Editing a minibinder against a Fur family regulator

The binder covers a largely helical surface, bordered by loops and a strand, on a Fur family transcriptional regulator from Paenibacillus wynnii.

Target sequence: MNPIEHIAQQFAAQNYKLTSQREAIVQVLLDNEKDHLSVEEVYMIVKLSYPHLGLATVYRTLELLTELHIVEKMNFGDGVARYDLRGDEQAHMHHHLICNVCGKLEEIKDDWLVDLESRLEREYGFTVTDHRLDFKGSYNTCKSTGCKKEKDCKAVS

Starting binder, a 70-residue minibinder: SSAIREMFEEILKQPLSPREMLAALERLFEQFGPRMDPHLRFLIPIALQEAAREAEEEEEEEEERRRRRQ

Modelled complex:
């Protein structure tokens, strides 16, 4: 089942309709899944295809998606909320690096806690269904230069 | 400026008419405009313009209804 059809079913289950405007906003999130978009960024992208779509509609749609547990609202250190689609994968863990200098959010692809979760299941009889582990700090390039340009805020590799 | 952002978000969440939304946003911007962070300074003028347009559309629809009753 494609992601839009799945989300439409989630809306219908709670007596909402995935209108064309709501679908457009969801599609922006699907097309930019790795970017962790803010309201401002979603608005600017969706306006390219839907010039009459209002900011209030974008905000209300993102809040509805959060209430329906279709997206996750994440807080940055700078107070700018960002939105990610939930459940595109069977992810038990979400790990992020959050740069205190530039605010960049980077997802770590590895699940570093798989052994810990196995131990919790064996030793405490506790099944882990979800967790979150974020690290706040700065990239070494940000510490060196003050991170005046986004390309200077890359992870050390 | 976290409190100002929360006030902005609360205005957008409320089931306000376009005219009520416009009035609330205008008050927020007049009261806190210089102290808003760059993201709010970008977003609030957009929200103001959109609320004003919707209020004008609502007035036009009401006027059209009055004409049709005659």
């Amino acid at each position: 089942m494609n992601p839009i059809e799945h989300i439409a079913q989630q809306f219908a289950a709670q007596n909402y309709k995935l209108t064309s405007q709501r679908e457009a906003i969801v599609q922006v999130l699907l097309d930019n899944e790795k970017d962790h978009l803010s309201v401002e960024e979603v608005y600017m992208i969706v306006k390219l295809s839907y010039p009459h779509l209002g900011l209030a509609t974008v905000y209300r749609t993102l809040e509805l998606l959060t209430e329906l547990h279709i997206v996750e609202k994440m807080n940055f250190g700078d107070g700018v909320a960002r939105y990610d689609l939930r459940g595109d994968e069977q992810a038990h863990m979400h790990h992020h690096l959050i740069c205190n200098v530039c605010g960049k959010l980077e997802e770590i692809k590895d699940d570093w806690l798989v052994d810990l979760e196995s131990r919790l299941e064996r030793e405490y009889g506790f099944t882990v269904t979800d967790h979150r582990l974020d690290f706040k700090g700065s990239y070494n390039t940000c510490k060196s230069t003050g991170c005046k340009k986004e390309k200077d805020c890359k992870a050390v590799s | 400026s976290s409190a100002i952002r929360e006030m902005f978000e609360e205005i957008l969440k409320q089931p306000l008419s376009p005219r009520e939304m416009l009035a609330a946003l205008e008050r927020l911007f007049e009261q806190f405009g210089p102290r808003m962070d760059p993201h709010l300074r970008f977003l609030i003028p957009i929200a103001l313009q959109e609320a004003a347009r919707e209020a004008e559309e609502e007035e036009e629809e009401e006027e059209e209804r009055r004409r049709r009753r005659q």

All structures and outcomes here come from computation, and none has been measured experimentally. Binder helix 1 lies along target Y59 and R60, while helix 3 meets target E40, Y43, M44, G54 and L55. Edits always refer to the binder, and each candidate is compared with its parent, the best design so far.

Candidate 1 is L12V/E50M. In helix 1, L12 rests against target Y59 and makes a backbone hydrogen bond to R60. In helix 3, E50 lies against target G54 and hydrogen-bonds to Y43 and the L55 backbone. The candidate ranks lower and cannot be placed reliably on the target. Methionine cannot reproduce a carboxylate's hydrogen bonds and valine has less reach, so either edit could be responsible.

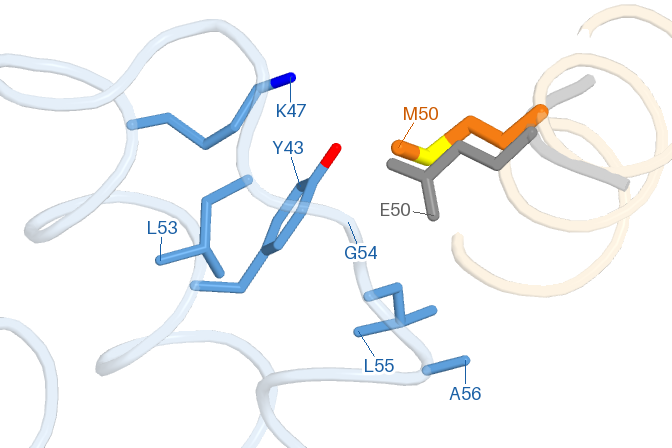
E50M is overlaid on the parent's pose near target Y43, G54 and L55, with the old side chain gray, the new one orange and target residues blue. Each close-up shows one of several predicted models, with close polar atoms joined by dashes; some don't hold up in repeat predictions, and the text doesn't count them.

Candidate 2, L12H/I46V, changes the leucine beside target Y59 and the helix 3 isoleucine that leans on target Y43. It scores below the parent, again with an uncertain pose. A more polar residue at one site and a smaller one at the other may both weaken hydrophobic packing.

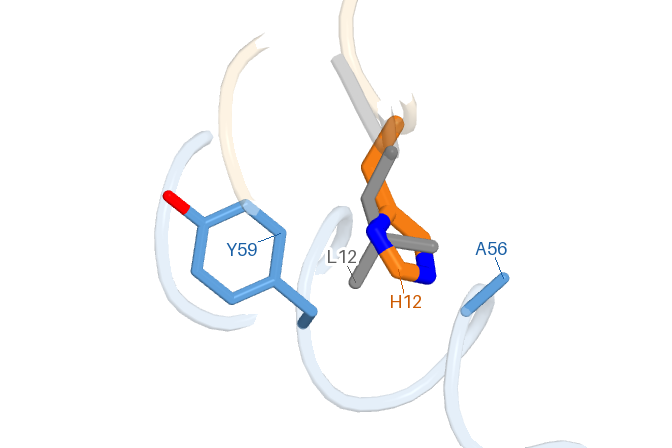
L12H is overlaid on the parent's pose beside target A56 and Y59.

Candidate 3, M21I/I46L, alters a helix 2 methionine that grazes target R60, along with the isoleucine against target Y43. Predicted affinity falls, and no dependable binding mode emerges. Both edits preserve hydrophobicity, so side-chain shape may matter at one or both sites.

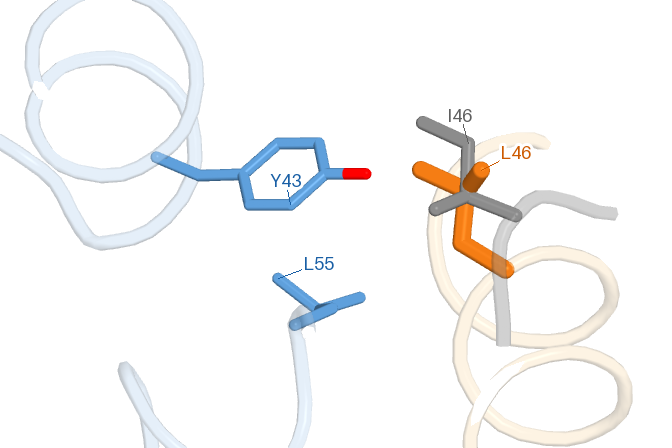
I46L is shown with target Y43 and L55.

Candidate 4 is L12M/F42R. L12 contacts target Y59 and R60, and F42, in helix 3, sits against target M44. Predicted affinity increases sharply, and this becomes the parent. M12 keeps the backbone bond and spreads across target L55, A56 and Y59, while R42 forms a salt bridge with target E40. A flexible hydrophobic chain and a complementary charge both plausibly suit these sites, though their contributions cannot be separated.

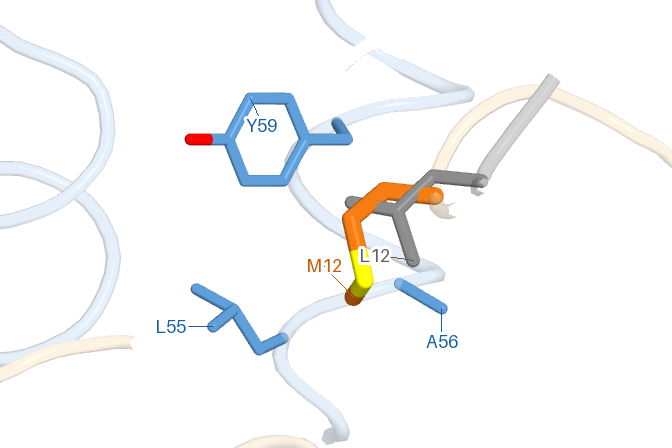
L12M is shown with target L55, A56 and Y59.

Candidate 5 is R5K/K13R/A47G. In helix 1, R5 hydrogen-bonds to the backbone of target G79, and K13 lies against target E63, near the like-charged K73. In helix 3, A47 brushes target L55. The combination ranks lower. The contacts with G79, E63 and L55 all persist, so they do not explain the decline.

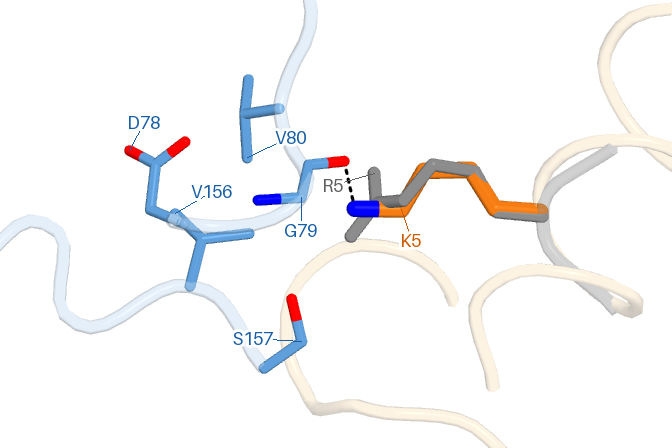
R5K is shown with target D78, G79 and V80.

Candidate 6, S2L/E6R/Q31R, changes residues in helices 1 and 2 that have no stable contact with the target. These edits are expected to hurt. L2 only skims target G79 and neither arginine finds a partner, leaving the cause unclear.

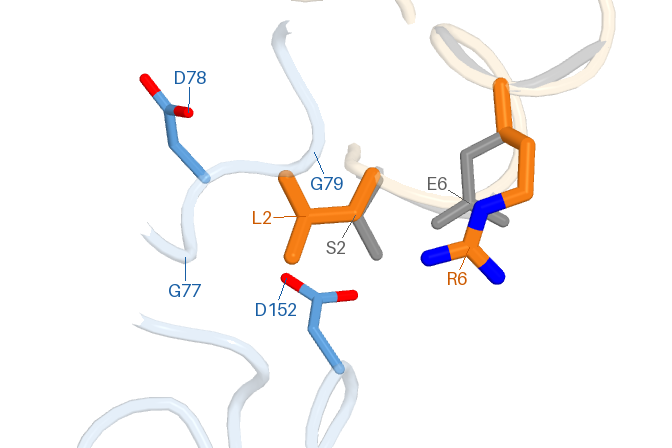
S2L and E6R appear near target G77, D78 and G79, with the old binder overlaid on the new pose.

Candidate 7, R42K, replaces the arginine paired with target E40. Predicted affinity is essentially unchanged, and the parent stays. Lysine retains the salt bridge and also lies against E40, suggesting that either basic side chain serves.

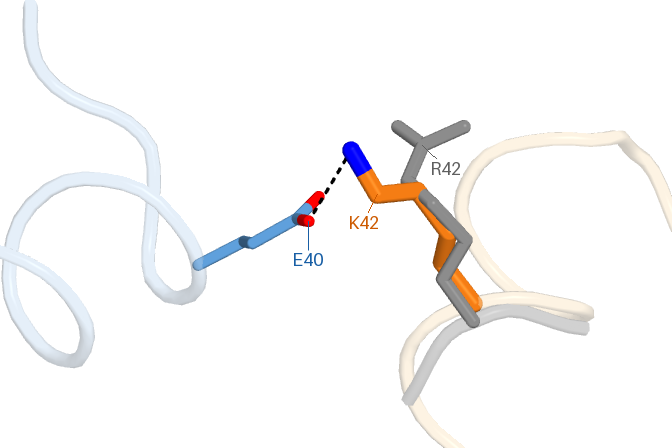
R42K is shown with target E40.

Candidate 8, H39I/R42L, replaces that same arginine and a helix 3 histidine that touches target V80. It ranks level with the parent and is not kept. I39 makes only glancing contact with target E40 and V80, and L42 rests on E40 without a salt bridge. The charge pair therefore seems dispensable, at least alongside H39I.

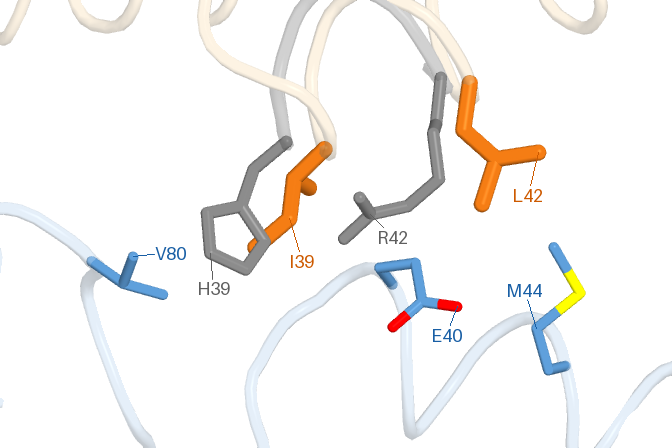
H39I and R42L are shown with target E40, M44 and V80.

Candidate 9 is M12Y/Q14L. M12 covers target L55, A56 and Y59, and Q14, in the following loop, makes a backbone hydrogen bond to target R60. Predicted affinity drops steeply. Y12 loses touch with L55 and L14 loses the R60 bond, although binder R42 and E50 gain packing against target E40 and L55, respectively. The rigid ring may fit poorly, or the leucine may disturb the loop.

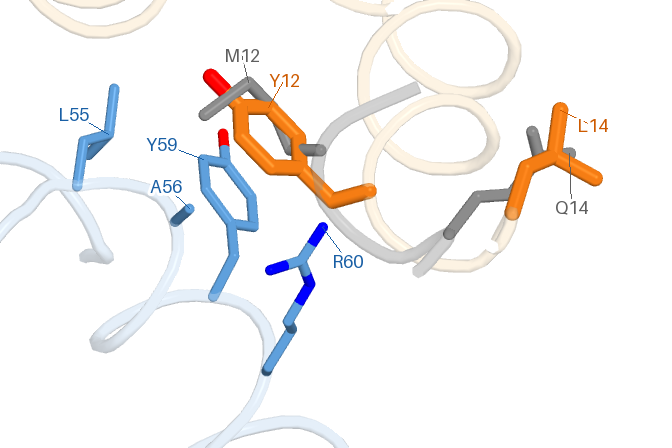
M12Y and Q14L are shown with target L55, A56, Y59 and R60.

Candidate 10, E50L, replaces the glutamate bonded to target Y43 and the L55 backbone. It scores far below the parent, and its position on the target becomes uncertain. This lone edit suggests that the site needs a hydrogen-bond acceptor, probably because a hydrocarbon leaves the target's hydroxyl and backbone amide without a partner.

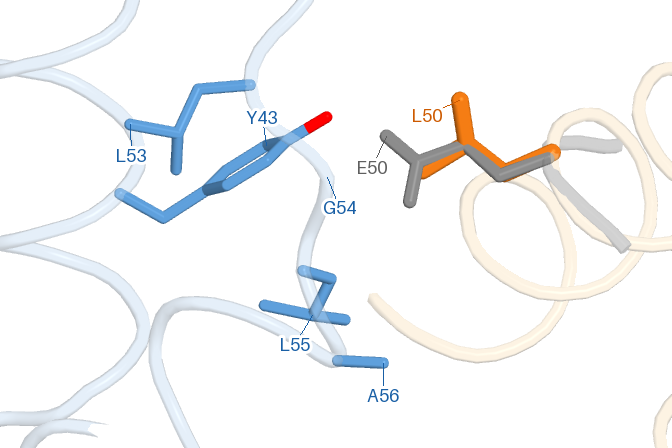
E50L is overlaid on the parent's pose near target Y43, G54 and L55.

Candidate 11, Q14A, shortens the loop residue whose backbone bonds to target R60. Predicted affinity rises, and the edit is carried forward. The bond survives, and binder K13 now also lies against target Y59. The glutamine side chain appears unnecessary, and a small replacement may let the loop settle more closely.

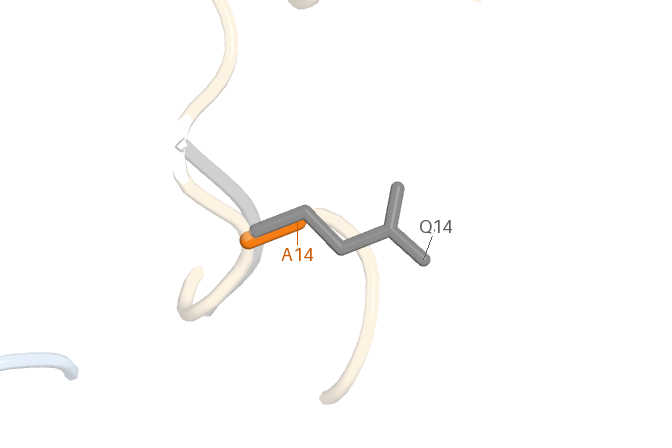
Q14A is shown with no target residue close enough to draw.

Candidate 12 is K13I/E50D. K13 touches target Y59 and forms a salt bridge with E63, near K73, while E50 bonds to target Y43 and L55. The ranking hardly moves, so the parent stands. I13 keeps the packing without the charge. D50 holds target G54 and the L55 backbone but misses Y43, and binder R53 gains a hydrogen bond to the target H52 backbone. A shorter acid seems tolerable, though gains and losses may cancel.

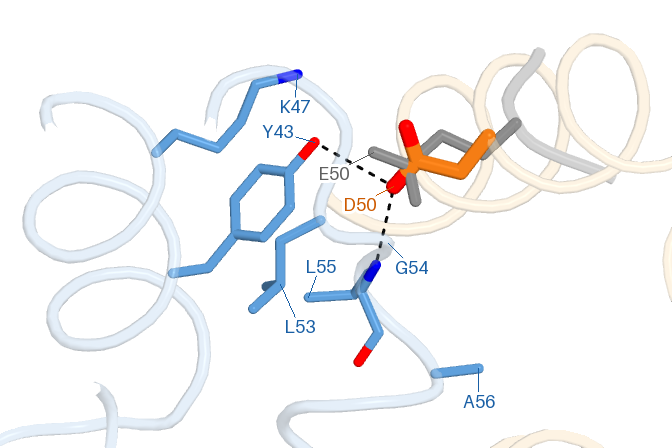
E50D is shown with target Y43, G54 and L55.

Candidate 13, R42K/E50R, edits the partner of target E40 and the acid beside target Y43 and L55. It ranks far lower, with no trustworthy pose. Since R42K alone was neutral, E50R is the likely cause: it puts a bulky, positive hydrogen-bond donor where an acceptor sat.

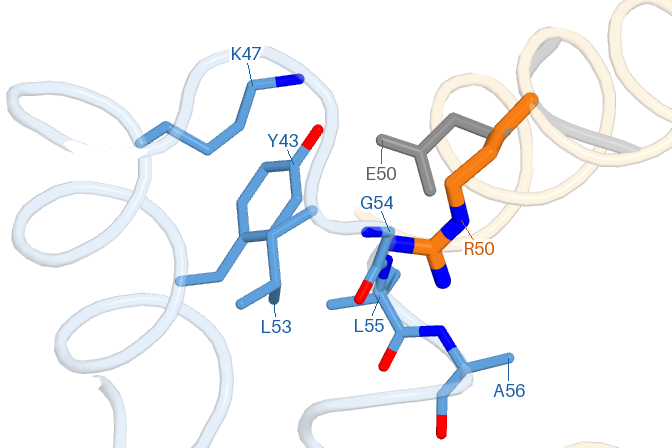
E50R is overlaid on the parent's pose near target Y43, K47, G54 and L55.

Candidate 14, I46V/E50D, shortens two side chains that both meet target Y43. Predicted affinity decreases. Both replacements retain their contacts, and binder R53 again bonds to target H52, but binder K13 loses its salt bridge to target E63. Given that E50D was tolerated in candidate 12, thinner packing by valine is a plausible but unproven cause.

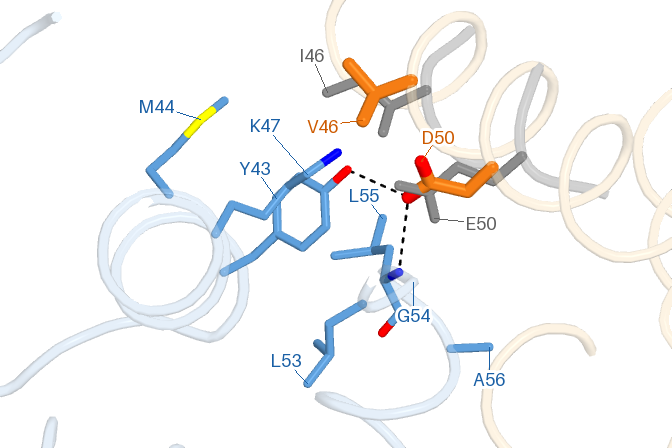
I46V and E50D are shown with target Y43, M44, G54 and L55.

Candidate 15, R42E, reverses the charge paired with target E40. The edit is expected to hurt. E42 makes no lasting target contact, probably because the two acids repel, a problem that lysine and leucine avoid.

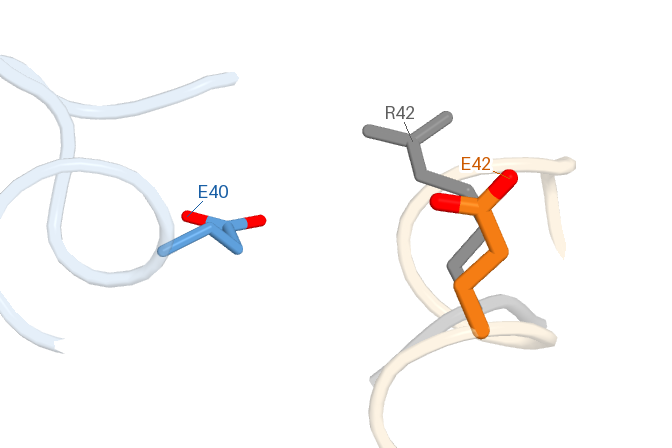
R42E is shown with target E40.

Candidate 16, I44V/Q49R, changes two helix 3 residues that do not consistently touch the target. It scores above the parent and replaces it. Neither new residue makes a stable contact, so the interface offers no explanation for the gain.

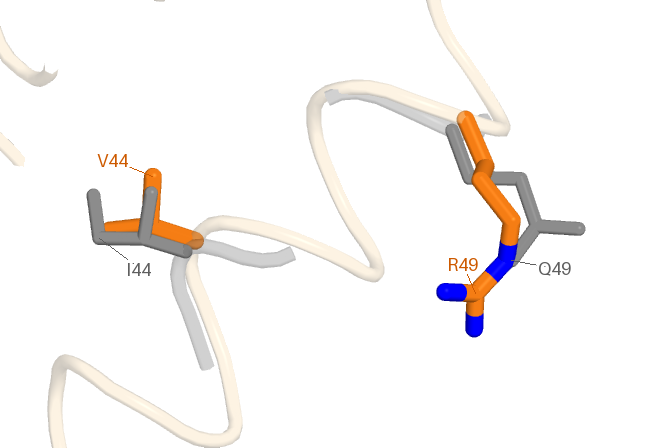
I44V and Q49R are shown with no target residue close enough to draw.

Candidate 17 is M21L/A47G/E50D. In this parent, M21 rests on target A56, A47 grazes target L55, and E50 engages target Y43, G54 and L55. It ranks higher, and all three edits are kept. D50 preserves the hydrogen bonds, G47 still grazes L55, and L21 lightly touches target A56 and R60. Elsewhere, binder I46 reaches target L55, binder R49 hydrogen-bonds to target Y43, and the binder L16 backbone bonds to target R60, while binder E9 leaves target Y59. Smaller side chains may let the binder sit closer, but no single edit can be credited, and A47G and E50D each also appeared in a lower-ranking candidate.

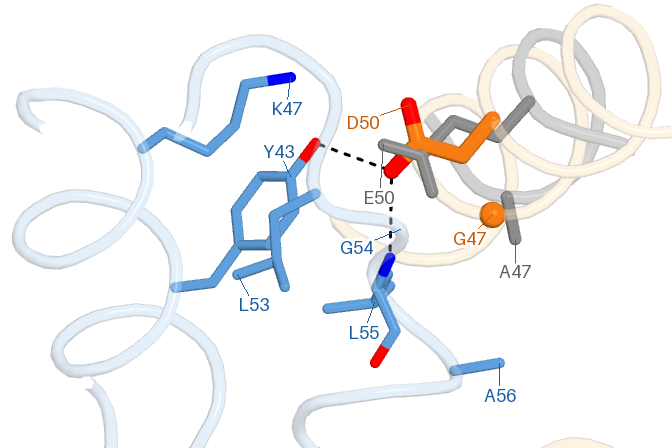
A47G and E50D are shown with target Y43, K47, G54 and L55.

Candidate 17 is the best design overall, carrying L12M/Q14A/M21L/F42R/I44V/A47G/Q49R/E50D. It ranks far above the start, and its interface is predicted with confidence.

Final binder: SSAIREMFEEIMKAPLSPRELLAALERLFEQFGPRMDPHLRRLVPIGLRDAAREAEEEEEEEEERRRRRQ

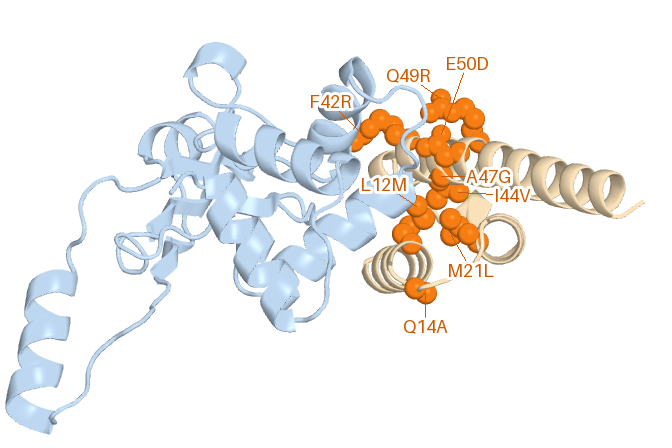
The whole final complex has the target in pale blue, the binder in pale orange and the side chains that differ from the start as orange spheres.

The predictions favor a binder that combines hydrophobic cover of target Y43, L55, A56 and Y59 with well-placed hydrogen bonds. The clearest preference is for an acid, aspartate or glutamate, at binder position 50, facing target Y43 and the L55 backbone. Every candidate with a hydrophobic or basic residue there loses a reliable pose. Methionine is favored at binder position 12 and isoleucine at 46, although the alternatives were tried only alongside other edits. A small residue suits position 14, where the backbone bonds to target R60. Opposite target E40, position 42 accepts arginine, lysine or, with H39I, leucine, and an acid is best avoided there.